# Side-chain replacements in a nanobody against peptide-methionine (R)-S-oxide reductase

The starting design is a 116-residue nanobody (VHH) with no reliably defined position on its target, a peptide-methionine (R)-S-oxide reductase from the Parcubacteria group. All structures and binding effects here are computed from modelled interfaces, not measured.

Target sequence: MKKDEELSPDLRRVAREGGTETPGSGKYLHEKAKGMYHCAVCGAELFSSETKFDSGTGWPSFTEPVNLEQIELRDDSSEGMQRTEIRCKNCGAHLGHVFNDLPDGKAGKRYCINSVCLDLEKKD

Starting design: EVQLVESGGGLVQPGRSLTLSCAASGFTFSSYHMGWYRQAPGKQRELVAAIGDSTGNYADSVKGRFTISRDNAKNSIYLQMNSLRPEDTALYYCAATPRGYAELYWGQGTQVTVSS

A model of the two together, with the target as the first chain:
């Protein structure tokens, strides 16, 4: 696990301060390599490439985490809006938000994650 | 209430240029990331360009041809589209997202058609 002073400014701004990377700027937005996405702060396994999809939003999107025990979902009603924040359960890093807007009426959620919060461990 | 109104679309010949504009109201403009998205018939909507403070980022298909800019005094963003190709034909949407969140608010879109 990285200490807070070891975090890059961009990672600290998002993971600890709750920021969001500009749409389209993330290193994993168009990433197609197979593998496991880890928390950039603590290394916990969060998302598999198997559930990654192109949502067209400008942020990496996943249909589910590797398991729910690795994430914390929190209500976020700040600024008069109702949203669900996603945090890494192991280290508390802010990862992004989750939405109930999968296409074609599919049940489930879209996990919208800032690339800066992830490190991809590529599989062969 | 977030309101986004696009203008500047139209029919143009390949190789020509267009400038799209989006006027925003109902929110603190400088507190939002802004972007342009497009949707061609039968395709998913895709990000074209986005801008935070002053630096734009672009889809690979438009790099070097399109430039996004914002004018906080006028609550507006622009998309300068040069060297237009038939593949750029789409309904172009202005979009806004509050900083710190990934929620997208959309305009109604402006049609760009690139054809002989």
């Amino acid at each position: 696990m990285k200490k807070d002073e070891e975090l890059s400014p961009d990672l600290r701004r998002v993971a600890r301060e709750g920021g969001t990377e500009t749409p389209g700027s993330g290193k994993y937005l168009h990433e197609k390599a197979k593998g496991m996405y880890h928390c950039a702060v603590c290394g916990a396994e969060l998302f598999s490439s198997e559930t990654k999809f192109d949502s067209g939003t400008g942020w990496p999107s996943f249909t589910e985490p590797v398991n729910l025990e690795q994430i914390e979902l929190r209500d976020d009603s700040s600024e008069g809006m109702q949203r669900t924040e996603i945090r890494c359960k192991n280290c508390g890093a802010h990862l992004g938000h989750v939405f109930n807007d999968l296409p074609d009426g599919k049940a489930g959620k879209r996990y919208c994650i800032n690339s800066v919060c992830l490190d991809l461990e590529k599989k062969d | 209430e977030v309101q986004l109104v696009e203008s500047g679309g139209g029919l143009v010949q390949p190789g020509r240029s267009l400038t799209l504009s989006c006027a925003a109201s109902g929110f603190t403009f400088s507190s939002y990331h802004m972007g342009w998205y497009r949707q061609a018939p039968g395709k998913q909507r895709e990000l074209v360009a986005a801008i935070g403070d002053s630096t734009g980022n672009y889809a690979d298909s438009v790099k070097g041809r399109f430039t996004i800019s914002r004018d906080n005094a006028k609550n507006s963003i622009y998309l300068q589209m040069n060297s237009l190709r038939p593949e750029d034909t789409a309904l172009y949407y202005c979009a806004a997202t509050p900083r710190g969140y990934a929620e997208l608010y959309w305009g109604q879109g402006t049609q760009v058609t690139v054809s002989s």

Numbering is sequential along each chain and follows no antibody scheme. Every replacement is in the binder, and each mutant is built on and compared with the best design so far, called the reference.

## 1. p.Gly52Gln

The p.Gly52Gln mutant is predicted to bind less strongly than the starting design, which remains the reference. Glutamine adds a polar side chain in CDR2, but neither design settles on the target, so contacts cannot explain the loss.

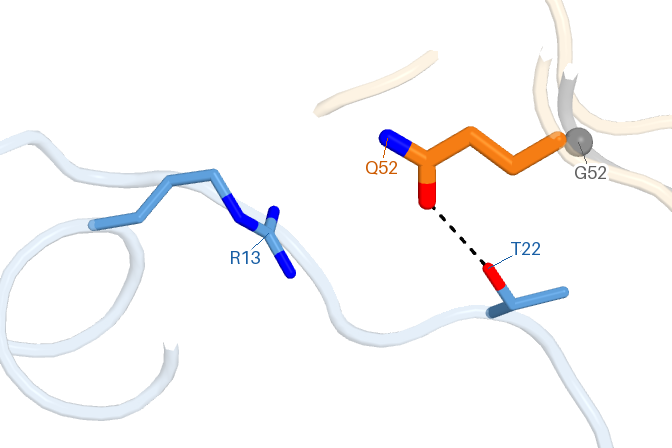
Binder p.Gly52Gln with target Arg13 and Thr22, showing the old side chain in gray, the new in orange and target residues in blue. In every panel, a dashed line is a polar contact in that particular model; the text follows the consensus of the predictions, so the two can differ.

## 2. p.Asn57Asp

For p.Asn57Asp, predicted affinity is down, and the replacement is dropped. This CDR2 side chain keeps its size and gains a negative charge. The binder's placement is still unresolved, leaving the cause unknown.

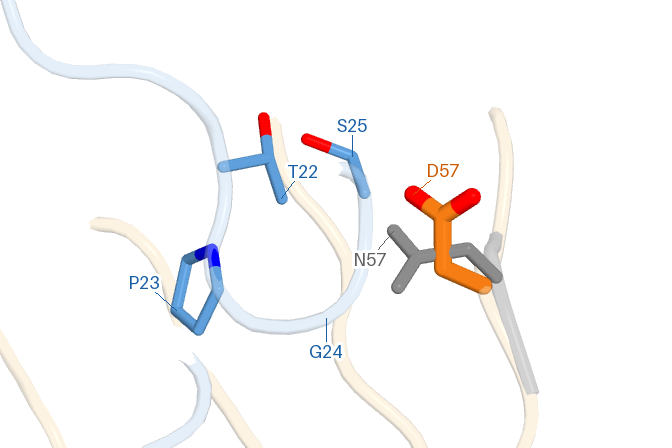
Binder p.Asn57Asp with target Thr22 to Ser25.

## 3. p.Glu103Tyr

Under p.Glu103Tyr, the interface is expected to become stronger. The binder now takes a defined pose, with CDR3 Tyr103 against target Met81 and Phe99. An aromatic ring plausibly suits this nonpolar pair better than a carboxylate does. This mutant becomes the reference.

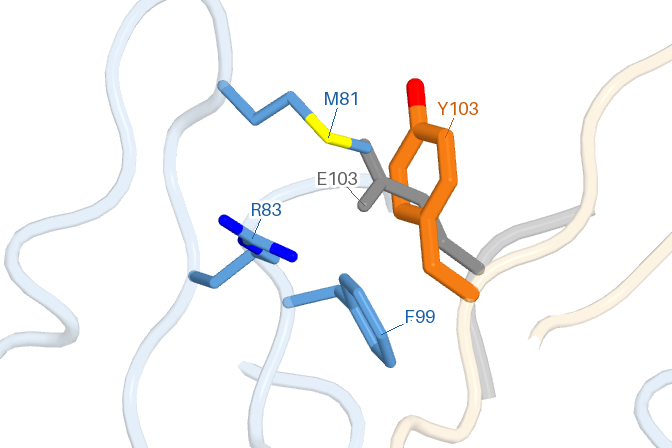
Binder p.Glu103Tyr with target Met81, Arg83 and Phe99.

## 4. p.His33Gln and p.Tyr103Ile

Compared with the reference, the mutant carrying p.His33Gln and p.Tyr103Ile is modelled as binding more weakly and is not kept. In the reference, CDR1 His33 hydrogen-bonds to target Thr22 and the Thr20 backbone and rests against Pro23. Replacing both its ring and that of binder Tyr103 leaves the pose uncertain, and the two effects cannot be separated.

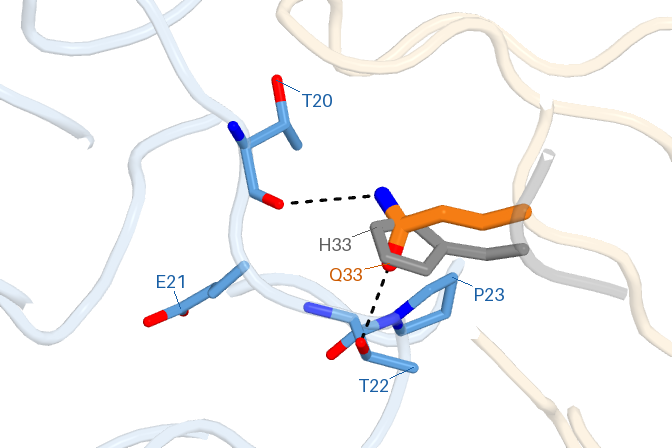
Binder p.His33Gln with target Thr20 to Pro23.

## 5. p.Tyr103Met

The computed affinity of the p.Tyr103Met mutant comes out far behind the reference. No dependable pose remains. Hydrophobicity alone seems insufficient beside target Met81 and Phe99, where a flat ring may fit better than a flexible chain. Binder Tyr103 stays.

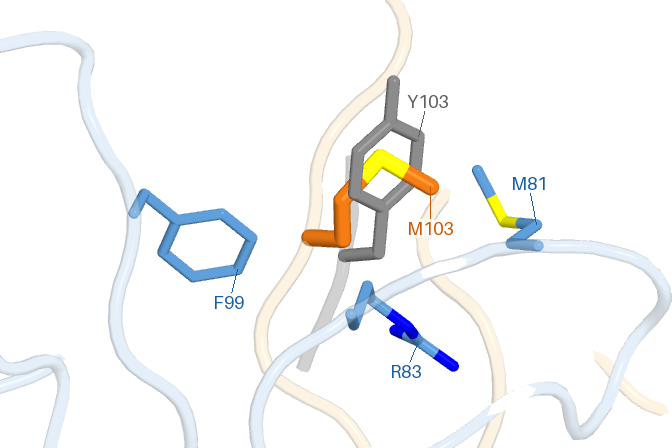
Binder p.Tyr103Met with target Met81, Arg83 and Phe99.

## 6. p.Thr97Gly and p.Tyr101Thr

The mutant with p.Thr97Gly and p.Tyr101Thr is predicted to bind much less strongly and is discarded. In the reference CDR3, Thr97 contacts target Pro23 and Trp59, while Tyr101 lies against target Arg83 and His97 and hydrogen-bonds through its backbone to target Thr20. Shrinking both side chains presumably removes packing surface, and the pose becomes undefined.

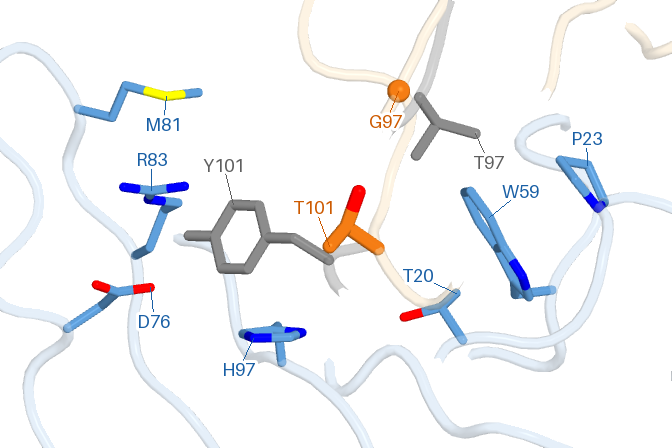
Binder p.Tyr101Thr and p.Thr97Gly laid onto the reference pose, with target residues including Thr20, Pro23, Trp59, Arg83 and His97.

## 7. p.Asn57Ser and p.Tyr105Val

For p.Asn57Ser with p.Tyr105Val, predicted affinity is sharply down, and the reference stands. Binder Asn57 sits against target Gly24 and Ser25, and CDR3 Tyr105 against target Met81. With shorter side chains at both positions the binder cannot be placed reliably, and either replacement could be responsible.

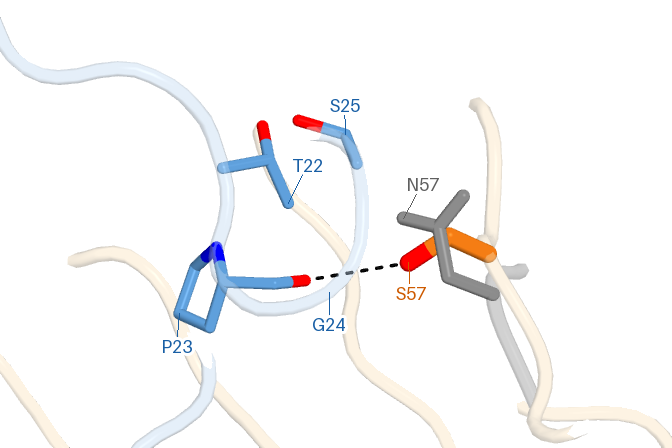
Binder p.Asn57Ser with target Thr22 to Ser25.

## 8. p.Asn57Arg and p.Arg99Gly

Under p.Asn57Arg and p.Arg99Gly, the interface is expected to become much weaker, so neither is kept. In the reference, CDR3 Arg99 forms a backbone-to-backbone hydrogen bond with target Thr20, whereas the mutant lacks a clear pose. Glycine can make that bond but might loosen the loop, and the new arginine might crowd target Gly24 and Ser25.

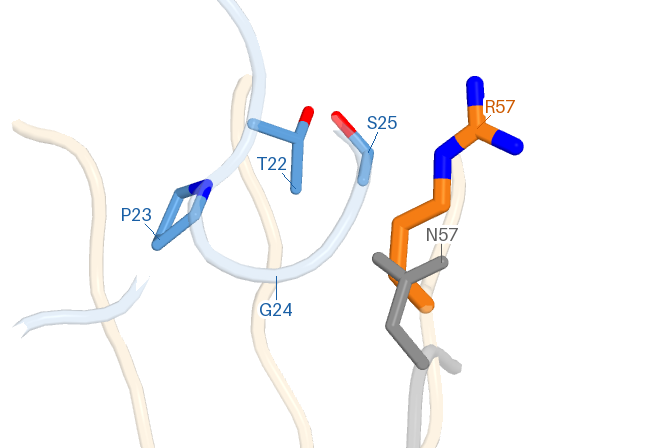
Binder p.Asn57Arg, from the double mutant, with target Thr22 to Ser25.

## 9. p.Asn57Arg

Compared with the reference, p.Asn57Arg alone is modelled as binding far more weakly. It suffices to unsettle the pose, so the preceding mutant says little about binder position 99. A long, charged side chain probably fits poorly against target Gly24 and Ser25. Binder Asn57 is retained.

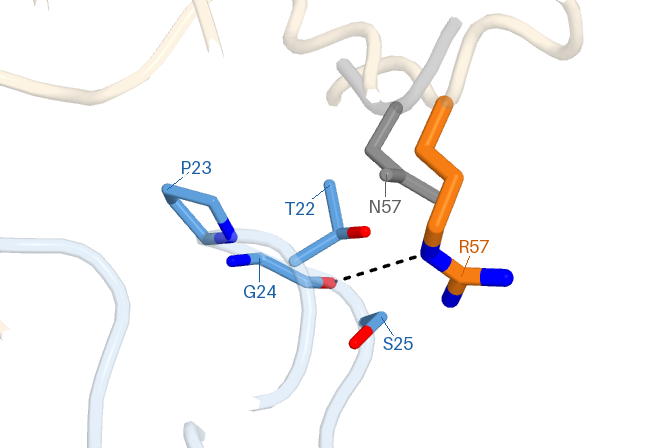
Binder p.Asn57Arg with target Thr22 to Ser25.

## 10. p.Thr97His

The computed affinity of the p.Thr97His mutant falls far behind the reference. Threonine fits against target Pro23 and Trp59, whereas histidine yields no settled arrangement. The space may be too narrow for an imidazole ring, and binder Thr97 stays.

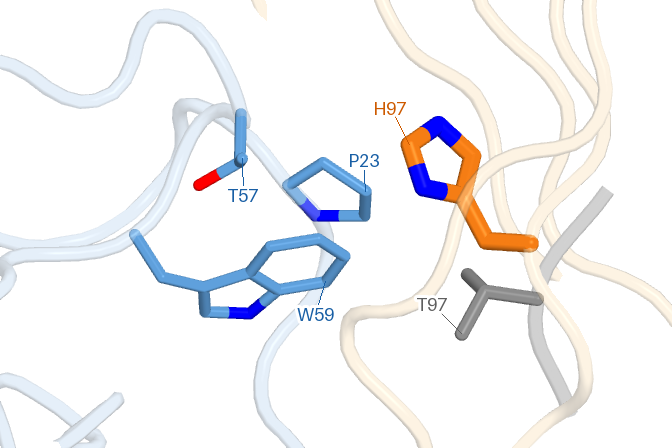
Binder p.Thr97His with target Pro23, Thr57 and Trp59.

## 11. p.His33Asp and p.Gly100Gln

The mutant with p.His33Asp and p.Gly100Gln is predicted to bind more strongly and becomes the reference. Binder Asp33 keeps the hydrogen bond to target Thr22 and the packing against Thr22 and Pro23, but loses the bond to the Thr20 backbone. Framework Gln44 also loses its bond to the target Ser55 backbone. In CDR3, Gly100 grazes target Gly18 and Thr20, and glutamine adds only faint contact with target Gly19, Glu79 and His97. These contacts do not explain the gain.

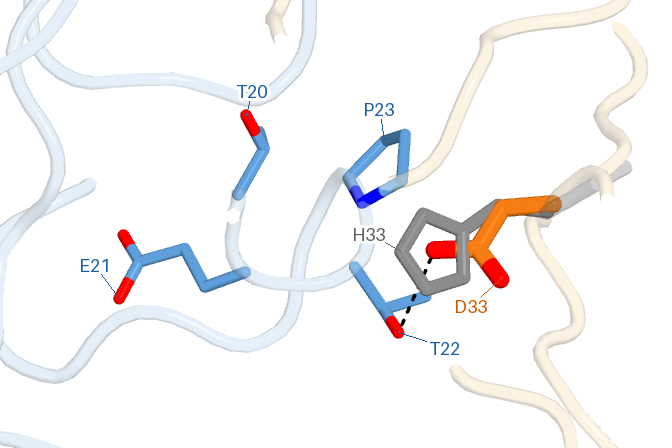
Binder p.His33Asp with target Thr20 to Pro23.

## 12. p.Ala102Met

For p.Ala102Met, predicted affinity is up, and the replacement is carried forward. Alanine at this CDR3 position packs only against target Trp59, while methionine also reaches target Thr20, Gly96 and Cys112. The longer, flexible side chain appears to fill a recess. This seemingly outweighs the packing lost between binder Asp33 and target Pro23, and between binder Tyr103 and target Phe99.

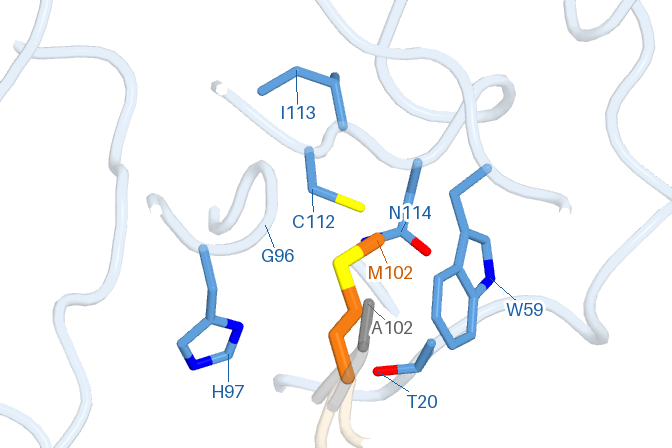
Binder p.Ala102Met with target Thr20, Trp59, Gly96, His97 and Cys112 to Asn114.

## 13. p.Gly52Tyr and p.Pro98Leu

Under p.Gly52Tyr and p.Pro98Leu, the interface is expected to become much weaker, and the reference is unchanged. Binder Gly52 only brushes target Thr22, and CDR3 Pro98 has no consistent target contact, yet the mutant loses its defined pose. Glycine and proline both influence backbone geometry, so altered loop shape is one possible cause, as is added bulk.

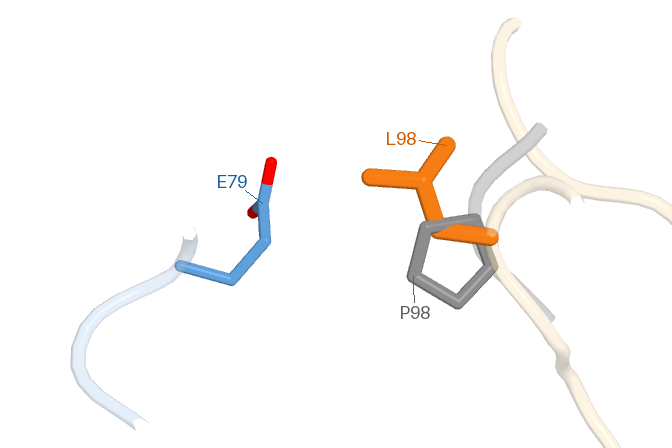
Binder p.Pro98Leu laid onto the reference pose, with target Glu79.

## 14. p.Asp33His and p.Gln100Thr

Compared with the reference, the mutant carrying p.Asp33His and p.Gln100Thr is modelled as binding more tightly, and it takes over as the reference. Binder His33 keeps the contacts with target Thr22, regains the bond to the Thr20 backbone and packs against Glu21 and Pro23. Binder Thr100, like glutamine, touches the target only lightly.

Elsewhere, binder Asn57 gains packing against target Ser25, as do binder Tyr101 and Tyr103 against target Phe99. Framework Gln44 loses packing against target Ser55, and framework Leu47 loses a backbone hydrogen bond with target Gly56. The richer histidine contacts may help, but neither replacement is tested alone.

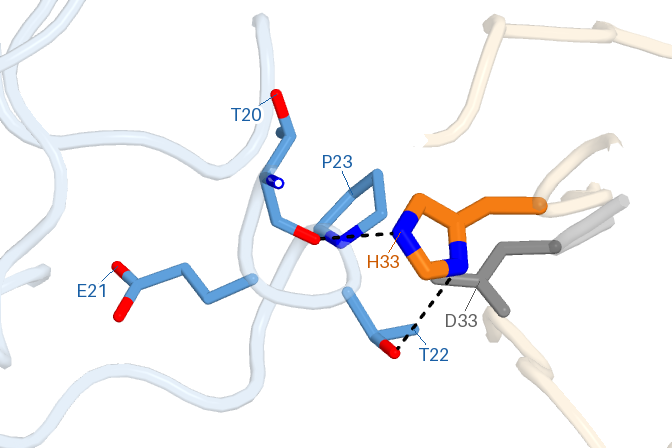
Binder p.Asp33His with target Thr20 to Pro23.

## 15. p.Asn57Leu and p.Thr100Ser

With p.Asn57Leu and p.Thr100Ser, computed affinity comes out behind the reference, which is retained. Leucine packs against target Thr22 and Ser25 but cannot reproduce the asparagine's hydrogen bond to the target Pro23 backbone. Serine keeps light contact with target Gly18, Thr20 and His97, but no longer with Gly19 or Arg83. The missing bond is a plausible cost, although its effect is not isolated.

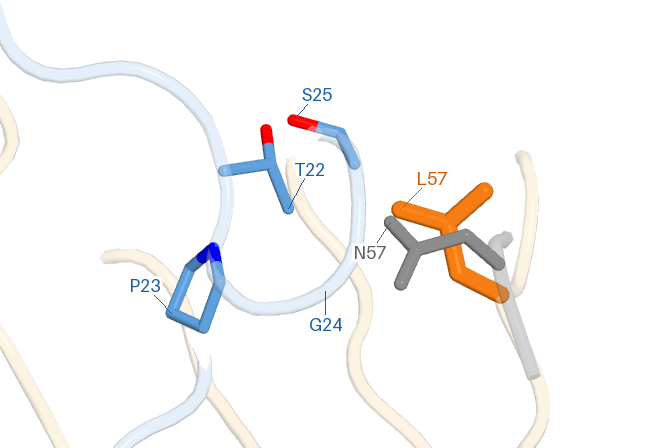
Binder p.Asn57Leu with target Thr22 to Ser25.

## 16. p.Thr100Tyr and p.Met102Tyr

The mutant with p.Thr100Tyr and p.Met102Tyr is predicted to bind much less strongly and is discarded. In the reference, binder Met102 nestles among target Thr20, Trp59, Gly96 and Cys112 to Asn114, with its backbone hydrogen-bonded to target His97. The two tyrosines leave no reliable pose, perhaps because one or both rings are too bulky here.

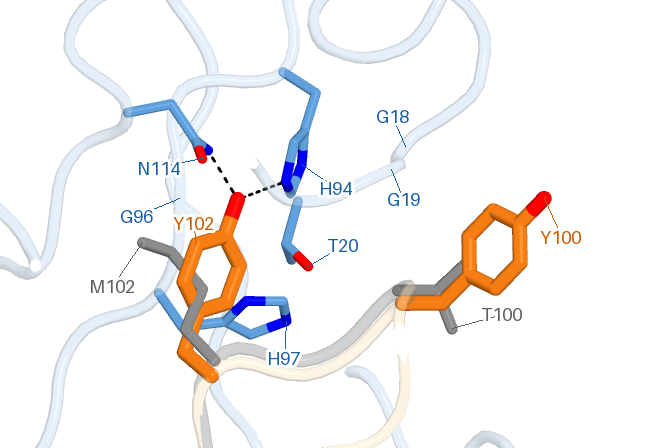
Binder p.Met102Tyr and p.Thr100Tyr with target Gly18 to Thr20, His94, Gly96, His97 and Asn114.

## 17. p.His33Asp and p.Met102Gly

For p.His33Asp with p.Met102Gly, predicted affinity drops steeply, and neither is kept. Glycine gives up all of the methionine's packing and makes only a backbone hydrogen bond to target Thr20. Binder Asp33 holds on to target Thr22 alone, and binder Asn57 loses packing against target Ser25. Both the emptied recess and the reduced CDR1 contact may contribute.

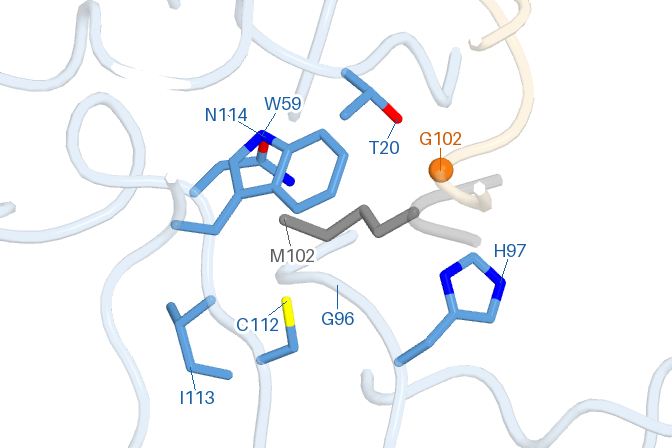
Binder p.Met102Gly with target Thr20, Trp59, Gly96, His97 and Cys112 to Asn114.

## 18. p.Ala50Tyr

Compared with the reference, the p.Ala50Tyr mutant is modelled as binding far more weakly and is set aside. CDR2 Ala50 rests against target Pro23, and tyrosine reaches target Thr22 as well. However, binder His33 loses its packing against target Glu21 and its hydrogen bond to target Thr22, while binder Asn57 loses its bond to the target Pro23 backbone. The large ring probably displaces its neighbours.

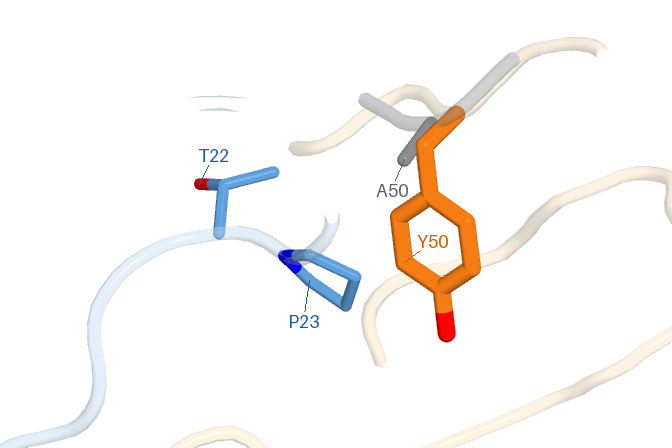
Binder p.Ala50Tyr with target Thr22 and Pro23.

## The final design and what the predictions favor

Mutant 14 ranks best overall, with a confidently modelled interface and far stronger predicted binding than the starting design. It differs from the start by p.Gly100Thr, p.Ala102Met and p.Glu103Tyr.

Final design: EVQLVESGGGLVQPGRSLTLSCAASGFTFSSYHMGWYRQAPGKQRELVAAIGDSTGNYADSVKGRFTISRDNAKNSIYLQMNSLRPEDTALYYCAATPRTYMYLYWGQGTQVTVSS

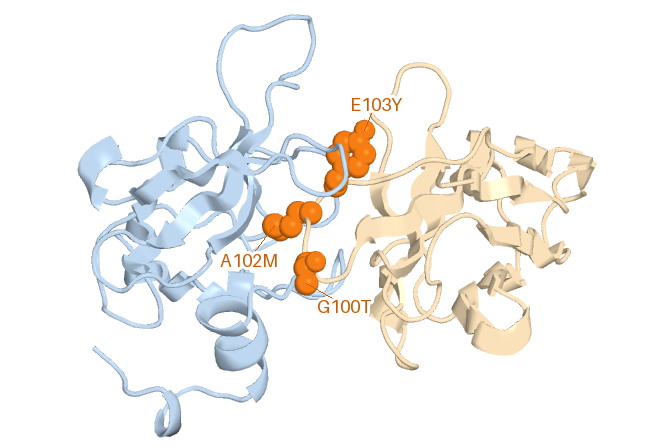
The whole final complex, with the target in pale blue, the binder in pale orange and side chains that differ from the start as orange spheres.

The predictions favor a CDR3 with a long, flexible, nonpolar side chain at position 102, where methionine reaches target Trp59 and Cys112, and an aromatic one at 103, beside target Phe99. Both preferences are supported by single replacements. Binder Tyr101 spreads over target Met81, Arg83, His97 and Phe99, compact binder Thr97 fits against target Pro23 and Trp59, and the binder Arg99 backbone pairs with target Thr20. Binder position 100 makes only light contact, and its own preference is unresolved.

Along the target loop from Thr20 to Ser25, the predictions favor hydrogen-bonding side chains, as in binder His33 and Asn57, beside a small residue at binder position 50. Framework Tyr37, Gln44 and Leu47, together with CDR3 Leu104, meet the target loop from Asp54 to Trp59, although no mutant tests them.

In the binder, the predictions disfavor bulk at positions 50, 52 and 97, arginine or aspartate at 57, and loss of the ring at 103. Glycine and tyrosine at 102 also fare poorly, though each is seen only alongside a second replacement.